The starting design was a nanobody set against a thioredoxin from the Bacteroidota/Chlorobiota group, with CDR2 along a helical face and CDR3 against the neighbouring loops.

Target sequence: MSTDIKTKSFSEVIKGETPVLVDFYADWCAPCRMMPPILKELKQRMGDDLNIIKIDTEKNPDVAIRYQVRGIPNLILFKNGQVLWQQAGVVPAAQLESVIRQKLSEHE

Starting design: QLQLVESGGGLVQAGGSMRLSCAASGSVAIHIMGWHRQAPGKQRELVAAIYLKNIDYDDSVKGRFTISRDNTKNTVYLQMNSLKVEDTAVYYCAREAEVNGRRDYWGQGTQVTVSS

Predicted complex (target, then binder):
Amino acid sequence: MSTDIKTKSFSEVIKGETPVLVDFYADWCAPCRMMPPILKELKQRMGDDLNIIKIDTEKNPDVAIRYQVRGIPNLILFKNGQVLWQQAGVVPAAQLESVIRQKLSEHE
Amino acid sequence: QLQLVESGGGLVQAGGSMRLSCAASGSVAIHIMGWHRQAPGKQRELVAAIYLKNIDYDDSVKGRFTISRDNTKNTVYLQMNSLKVEDTAVYYCAREAEVNGRRDYWGQGTQVTVSS
Repeated sequence: MSTDIKTKSFSEVIKGETPVLVDFYADWCAPCRMMPPILKELKQRMGDDLNIIKIDTEKNPDVAIRYQVRGIPNLILFKNGQVLWQQAGVVPAAQLESVIRQKLSEHE
Repeated sequence: QLQLVESGGGLVQAGGSMRLSCAASGSVAIHIMGWHRQAPGKQRELVAAIYLKNIDYDDSVKGRFTISRDNTKNTVYLQMNSLKVEDTAVYYCAREAEVNGRRDYWGQGTQVTVSS
């Protein structure tokens, strides 16, 4: 999923009832390159239960500062505008699905 | 301490093929492994990376280079086909940290020279 979310702002995207996983990255970040294939697999596993977007920290420094992105890749799970989980580093798709489903069940 | 040793570099004509090997002193099966290159006067750049079953390539090498590994031999490979003069560089194998800025492990590099 692209960081170019036409007609919508970041704050609008994270306020939806469908959970959103945000991948904060930069083009110069070597480990960030592993996230696209992982996120593709994660989307296949979770389907409509999860929206996934990517945010370029160089183009969106204010968002990165606001959510205290201190290492990249940085993964943040939102639902209804609230941060449910945040972790720096590359995470395999199966582990991501497991933690996301656990956090969503805790907020049911 | 993990050691990474590259081999397989050398001189090849444009359009040719070459395979690089990276022998690790221990298991790297669960780690991010990458090939980087540094051409004269340029910054080191990521060429290809592999993590579990996931693979990524720089756009400049897609369709020409293939990263693979043999976990029984603790070895990562870079198969380079349709080589161009622009591919001339020192190629480095790395075990990459999962967060940028933390410690990576690097090999000594192997020279690849593509002649026209």

Every structure and binding outcome here was a computed prediction, not a measurement. Numbering is sequential along each chain and follows no antibody scheme.

Binder Ile32, Tyr51 and Leu52 covered a nonpolar patch formed by target Met34, Ile38, Val90 and Pro92. Binder Lys53 and Asp56 made salt bridges to target Glu41 and Arg33, respectively, while the CDR3 backbone hydrogen-bonded to that of target Val90 and Ile72.

Round 1 combined Y51R and E96D. Binder Tyr51 had rested on the nonpolar patch, and Glu96 had grazed target Ala30. With both substitutions, the complex was predicted to be less stable. No reliable pose emerged. A charge on that patch was plausibly costly, although neither change was tested alone.

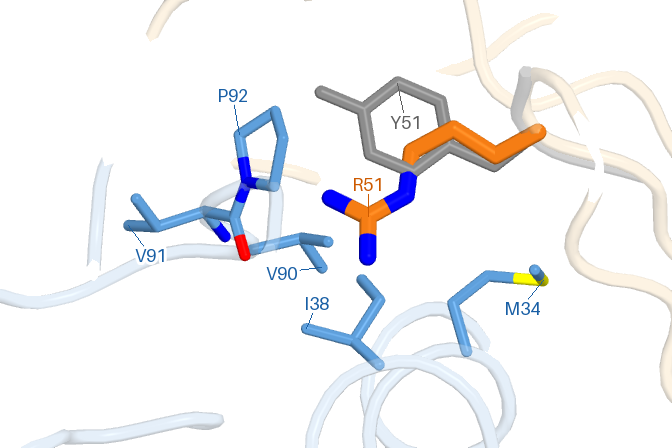
Y51R overlaid on the earlier pose near target Met34, Ile38 and Val90, with the old side chain gray, the new orange and target residues blue. Here and below, any dashes link polar atoms that lie close in one sampled model; the text follows the consensus of the predictions, so the two can differ.

Round 2 tried V99F, where the valine lay against target Gly71 and Ala88. According to the prediction, the variant bound worse than the starting design. It could not be placed with confidence, but the ring may have been too large for the site.

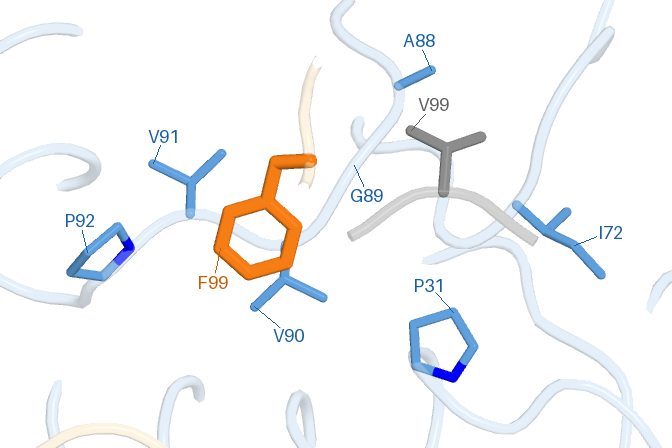
V99F overlaid on the earlier pose near target Ile72 and Ala88.

Round 3 paired I32Y with I55V. Binder Ile32 had touched target Met34 and Val90, while Ile55 scarcely reached Met34. Afterward, the binder showed a loss in predicted affinity. Its pose was uncertain, so crowding by the tyrosine remained a conjecture.

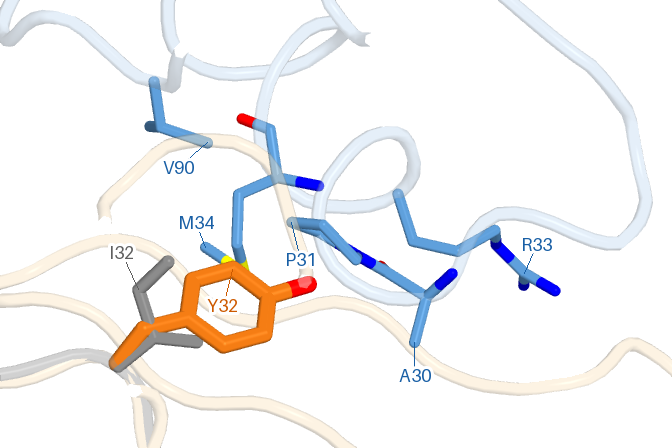
I32Y overlaid on the earlier pose near target Met34 and Val90.

In round 4, D56Y replaced the aspartate paired with target Arg33. The model suggested that this left affinity higher, and the variant became the working design. The tyrosine lay against Arg33, and binder Leu46 gained contact with target Ala30. This packing apparently outweighed losing both the salt bridge and a hydrogen bond from the backbone of binder Tyr57 to Arg33.

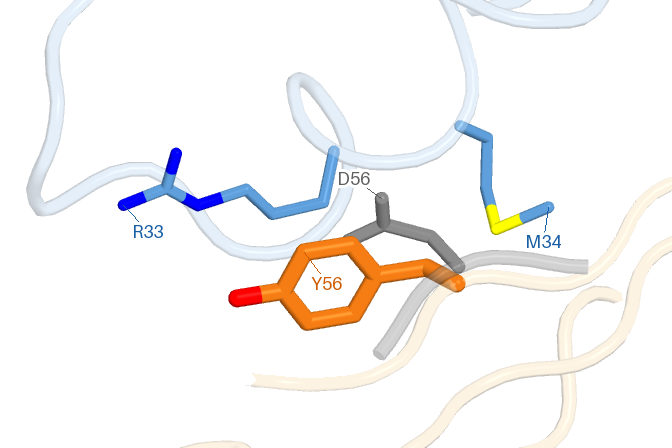
D56Y beside target Arg33 and Met34.

Round 5 introduced N54Y, where the asparagine had touched only target Pro37. Once the binder acquired it, the modelled complex was far more stable, and the substitution was kept. The ring spanned target Pro37, Ile38 and Pro92, with hydrogen bonds to Glu41 and the Ala93 backbone. Tyrosine probably suited a nonpolar surface with polar partners at its edge.

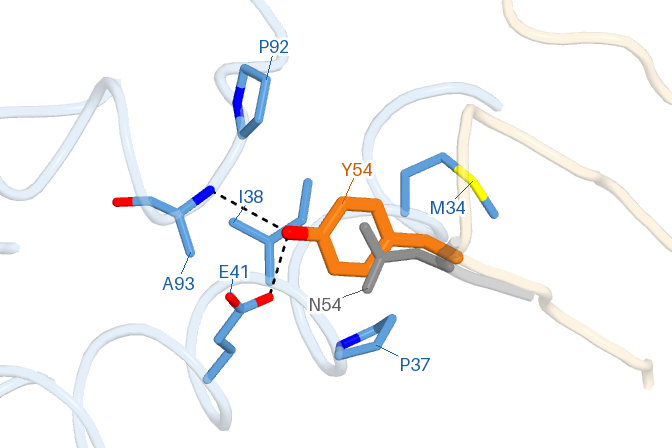
N54Y among target Pro37, Ile38, Glu41 and Ala93.

Round 6 combined E98T and V99I, at residues that met the backbone of target Val90 and the Gly71–Ala88 surface, respectively. The variant was predicted to bind about as well as the working design, which was retained. Both new residues reached target Gly89, evidently to little effect.

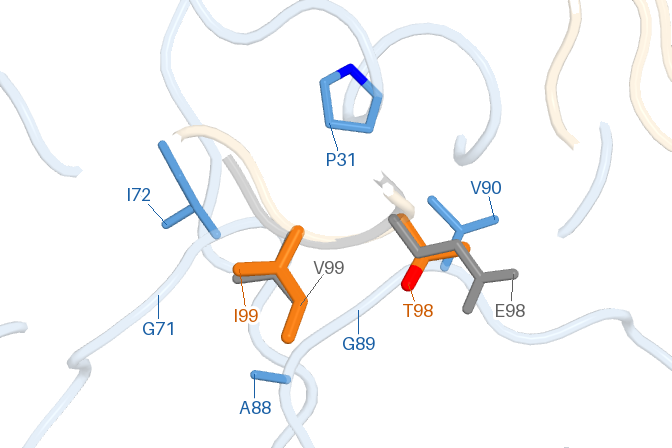
E98T and V99I near target Ala88, Gly89 and Val90.

Round 7 tried E98I with N100M. The old residues had made the backbone bonds to target Val90 and Ile72, and the asparagine also touched target Trp28. Computed affinity stayed roughly level, and neither was kept. Packing spread to target Gly89, Cys29 and Pro31, but the preserved backbone bonds probably mattered more.

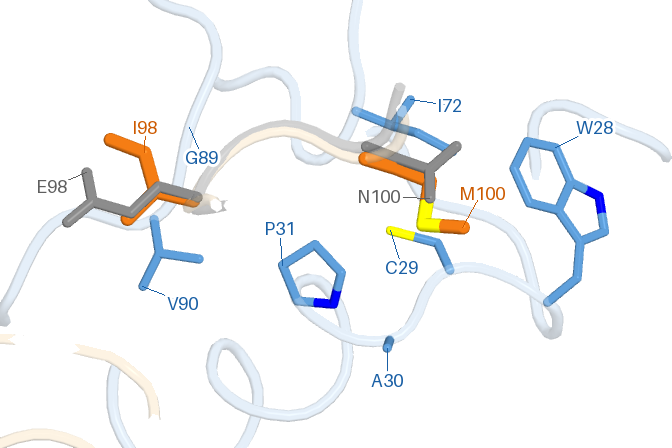
E98I and N100M near target Trp28, Ile72 and Val90.

Round 8 joined A49L, at an alanine that grazed target Met34, with Y54N, at the tyrosine spanning target Pro37 and Pro92. The model put affinity lower than before. The leucine packed against Met34, but the asparagine held only Pro37, and binder Leu46 left target Arg33. Given round 5, removing the tyrosine was the likely cause.

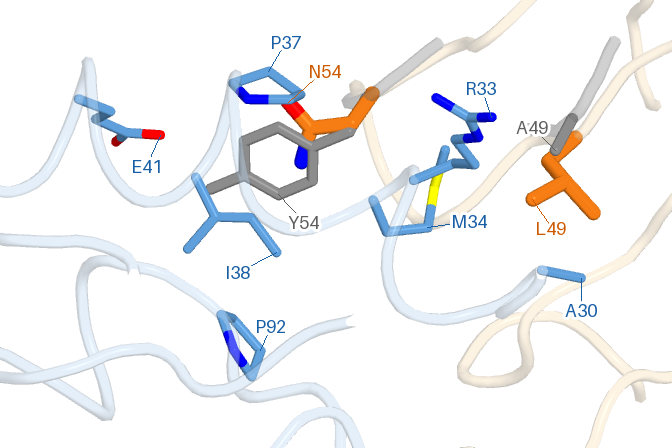
A49L and Y54N near target Met34, Pro37 and Glu41.

In round 9, N100R replaced the asparagine beside target Trp28 and Ile72. With arginine there, the complex was expected to be about as stable as before, and the working design stood. Added contacts with target Cys29 and Pro31 again seemed secondary to the unchanged backbone bond.

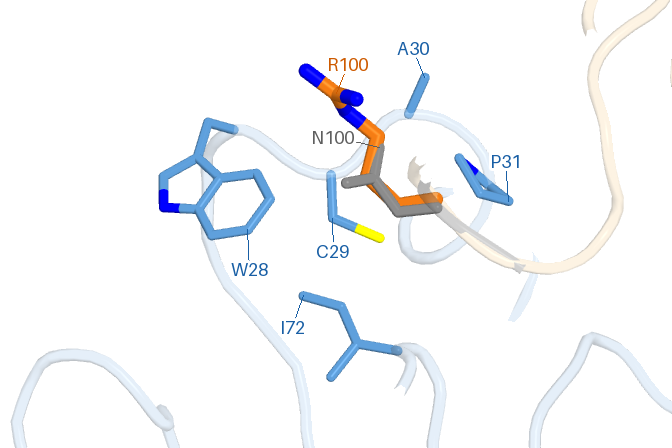
N100R beside target Trp28, Cys29 and Pro31.

Round 10 combined E96I and E98P. Binder Glu96 had barely reached target Ala30, and Glu98 had bonded to the backbone of target Val90. According to the prediction, this variant bound better, and both substitutions entered the working design. The isoleucine covered target Ala30 and Pro31, though binder Ile32 lost touch with Pro31, and the new proline kept the backbone bond. Nonpolar packing, a stiffer loop or reduced charge could each have contributed.

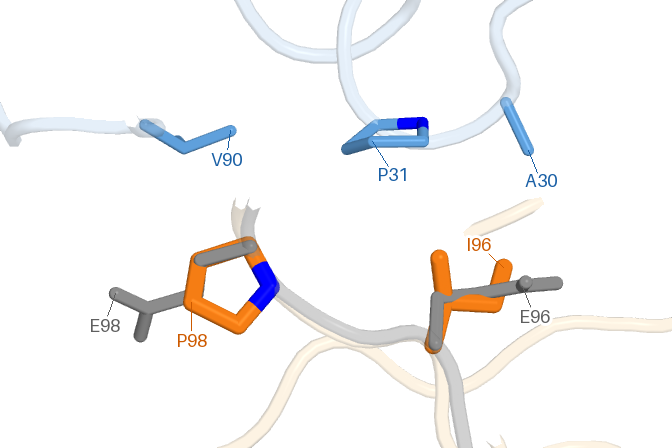
E96I and E98P near target Ala30, Pro31 and Val90.

Round 11 tested I55W, at a residue that skimmed target Met34 and Pro37. The binder showed near parity in predicted affinity, and isoleucine stayed. Tryptophan made equally faint contact, suggesting a peripheral position.

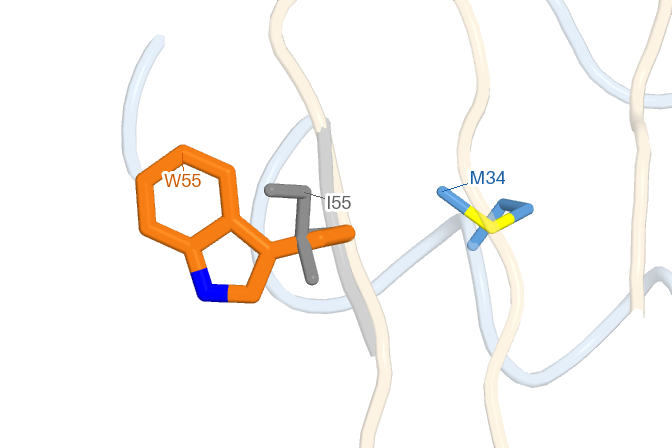
I55W near target Met34.

In round 12, V99A shortened the side chain against target Gly71 and Ala88. The model left affinity about where it was, and valine was retained. Alanine kept only Ala88, and binder Asn100 lost contact with target Pro31. Binder Lys53 also no longer sat near the like charge of target Arg45, which may have compensated.

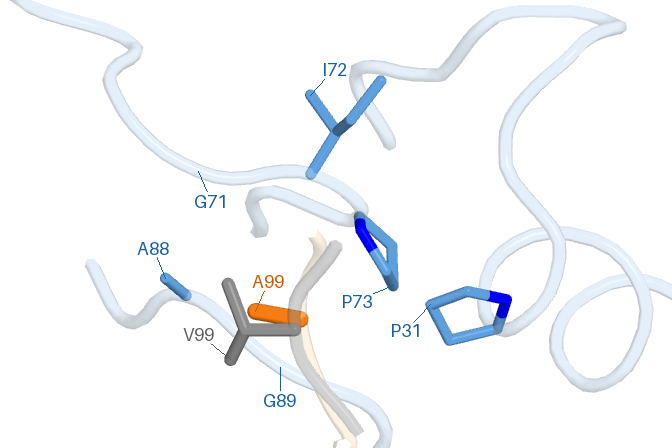
V99A near target Gly71 and Ala88.

Round 13 applied Y54M to the tyrosine bonded to target Glu41 and Ala93. With methionine, the computed complex was less stable. Packing against target Pro37 and Ile38 survived, but the hydrogen bonds and the Pro92 contact did not, which probably explained the loss.

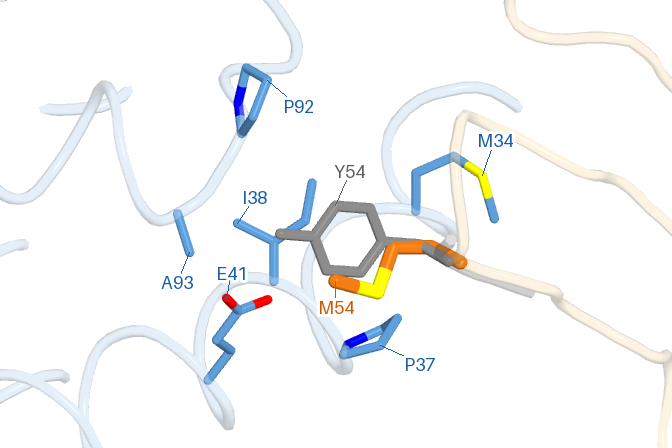
Y54M among target Pro37, Ile38, Glu41 and Pro92.

Round 14 tried A49V, where alanine just reached target Met34. The variant was predicted to bind much like the working design and was set aside. Valine packed against Met34 while binder Ile32 lost that contact, perhaps an even exchange.

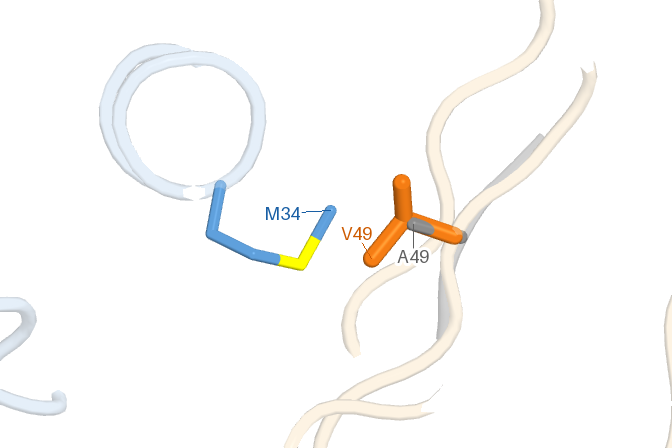
A49V beside target Met34.

Round 15 made I50M, also at the fringe of target Met34. Afterward, predicted affinity was essentially unchanged, and isoleucine remained. Methionine touched the target just as lightly, so it presumably had little to add.

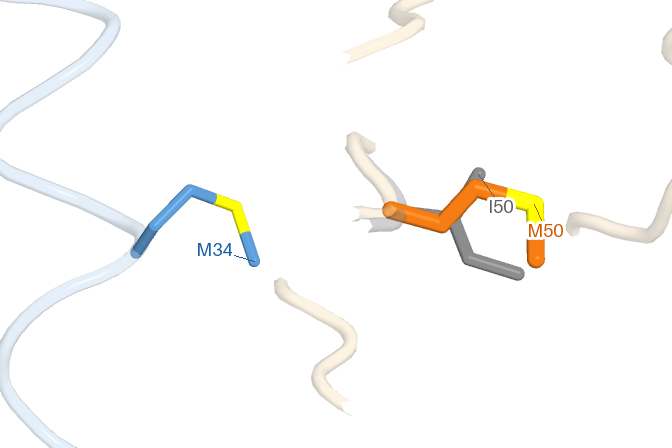
I50M near target Met34.

In round 16, Y56F removed the hydroxyl from the ring lying on target Arg33. The model suggested that affinity stayed about level, and tyrosine was kept. Phenylalanine made the same contact, implying that the ring was the useful part.

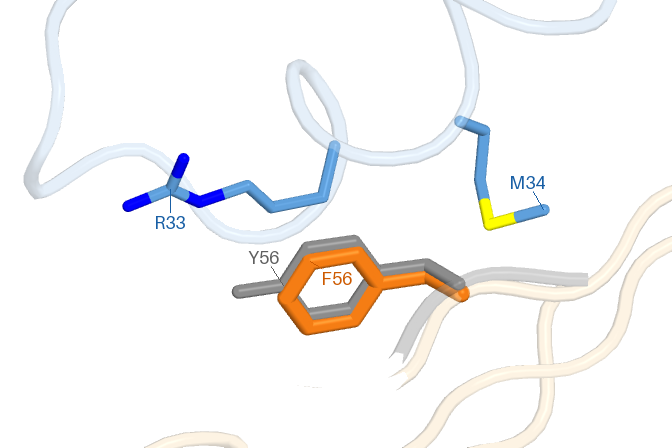
Y56F beside target Arg33 and Met34.

Round 17 tested Y51L, at the tyrosine covering the nonpolar patch. With leucine, the complex was predicted to be about as stable, and the working design stood. Leucine only brushed the patch, while binder Ile32 gained contact with target Pro31. The ring's broad packing was apparently dispensable in this design.

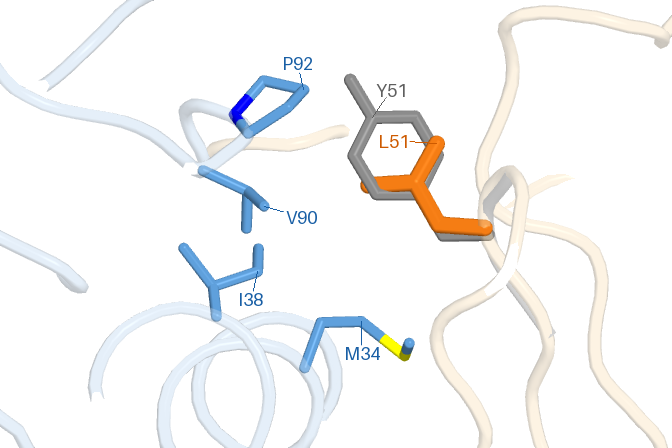
Y51L near target Met34, Ile38, Val90 and Pro92.

Round 18 paired A29I with N100A. Binder Ala29 had no consistent partner, whereas Asn100 touched target Trp28, Pro31 and Ile72. By prediction, the variant bound much as before, and neither change was adopted. The isoleucine found no steady contact, and the new alanine preserved the backbone bond, which seemed to suffice.

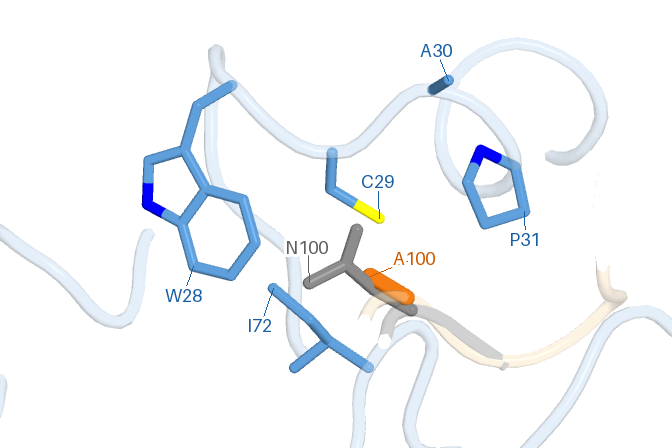
N100A beside target Trp28, Pro31 and Ile72.

Round 19 combined Y51M, on the nonpolar patch, with N100Q, beside target Trp28, Pro31 and Ile72. The binder showed rough parity in computed affinity, and neither was carried forward. Methionine held only target Val90, glutamine added a hydrogen bond to the target Ala30 backbone, and binder Ile32 reached Pro31. These effects may have been small or may have cancelled.

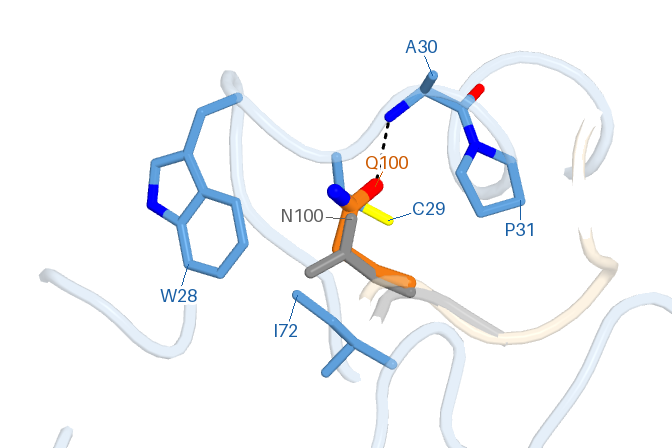
N100Q beside target Trp28, Ala30 and Ile72.

The best design was that of round 10, which carried N54Y, D56Y, E96I and E98P. It had a confidently modelled interface and was predicted to bind far better than the start.

Final design: QLQLVESGGGLVQAGGSMRLSCAASGSVAIHIMGWHRQAPGKQRELVAAIYLKYIYYDDSVKGRFTISRDNTKNTVYLQMNSLKVEDTAVYYCARIAPVNGRRDYWGQGTQVTVSS

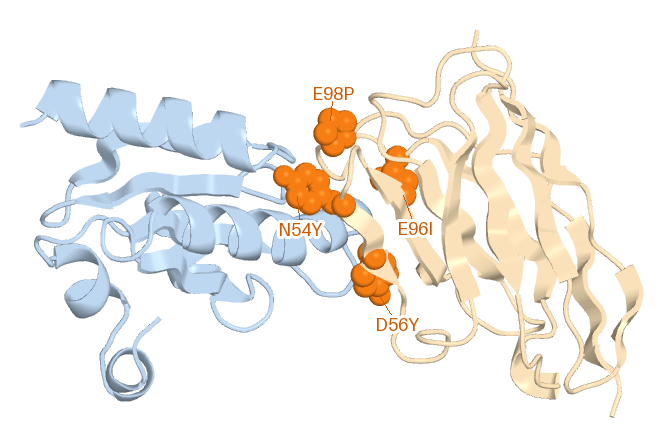
The final complex, with the target pale blue, the binder pale orange and side chains that differ from the start as orange spheres.

Against this target, the predictions favored above all a tyrosine at binder position 54, packing against target Pro37, Ile38 and Pro92 while hydrogen-bonding to Glu41 and Ala93. They also favored an aromatic ring at binder 56 against target Arg33 and, as a pair, isoleucine at 96 and proline at 98. Binder positions 98 and 100 accepted varied side chains while keeping their backbone bonds to target Val90 and Ile72. Position 51 suited an uncharged, largely nonpolar residue, and 99 a small or medium aliphatic one. The predictions argued against giving up binder Tyr54 or placing phenylalanine at 99 and, less certainly because each came with another substitution, against arginine at 51 or tyrosine at 32.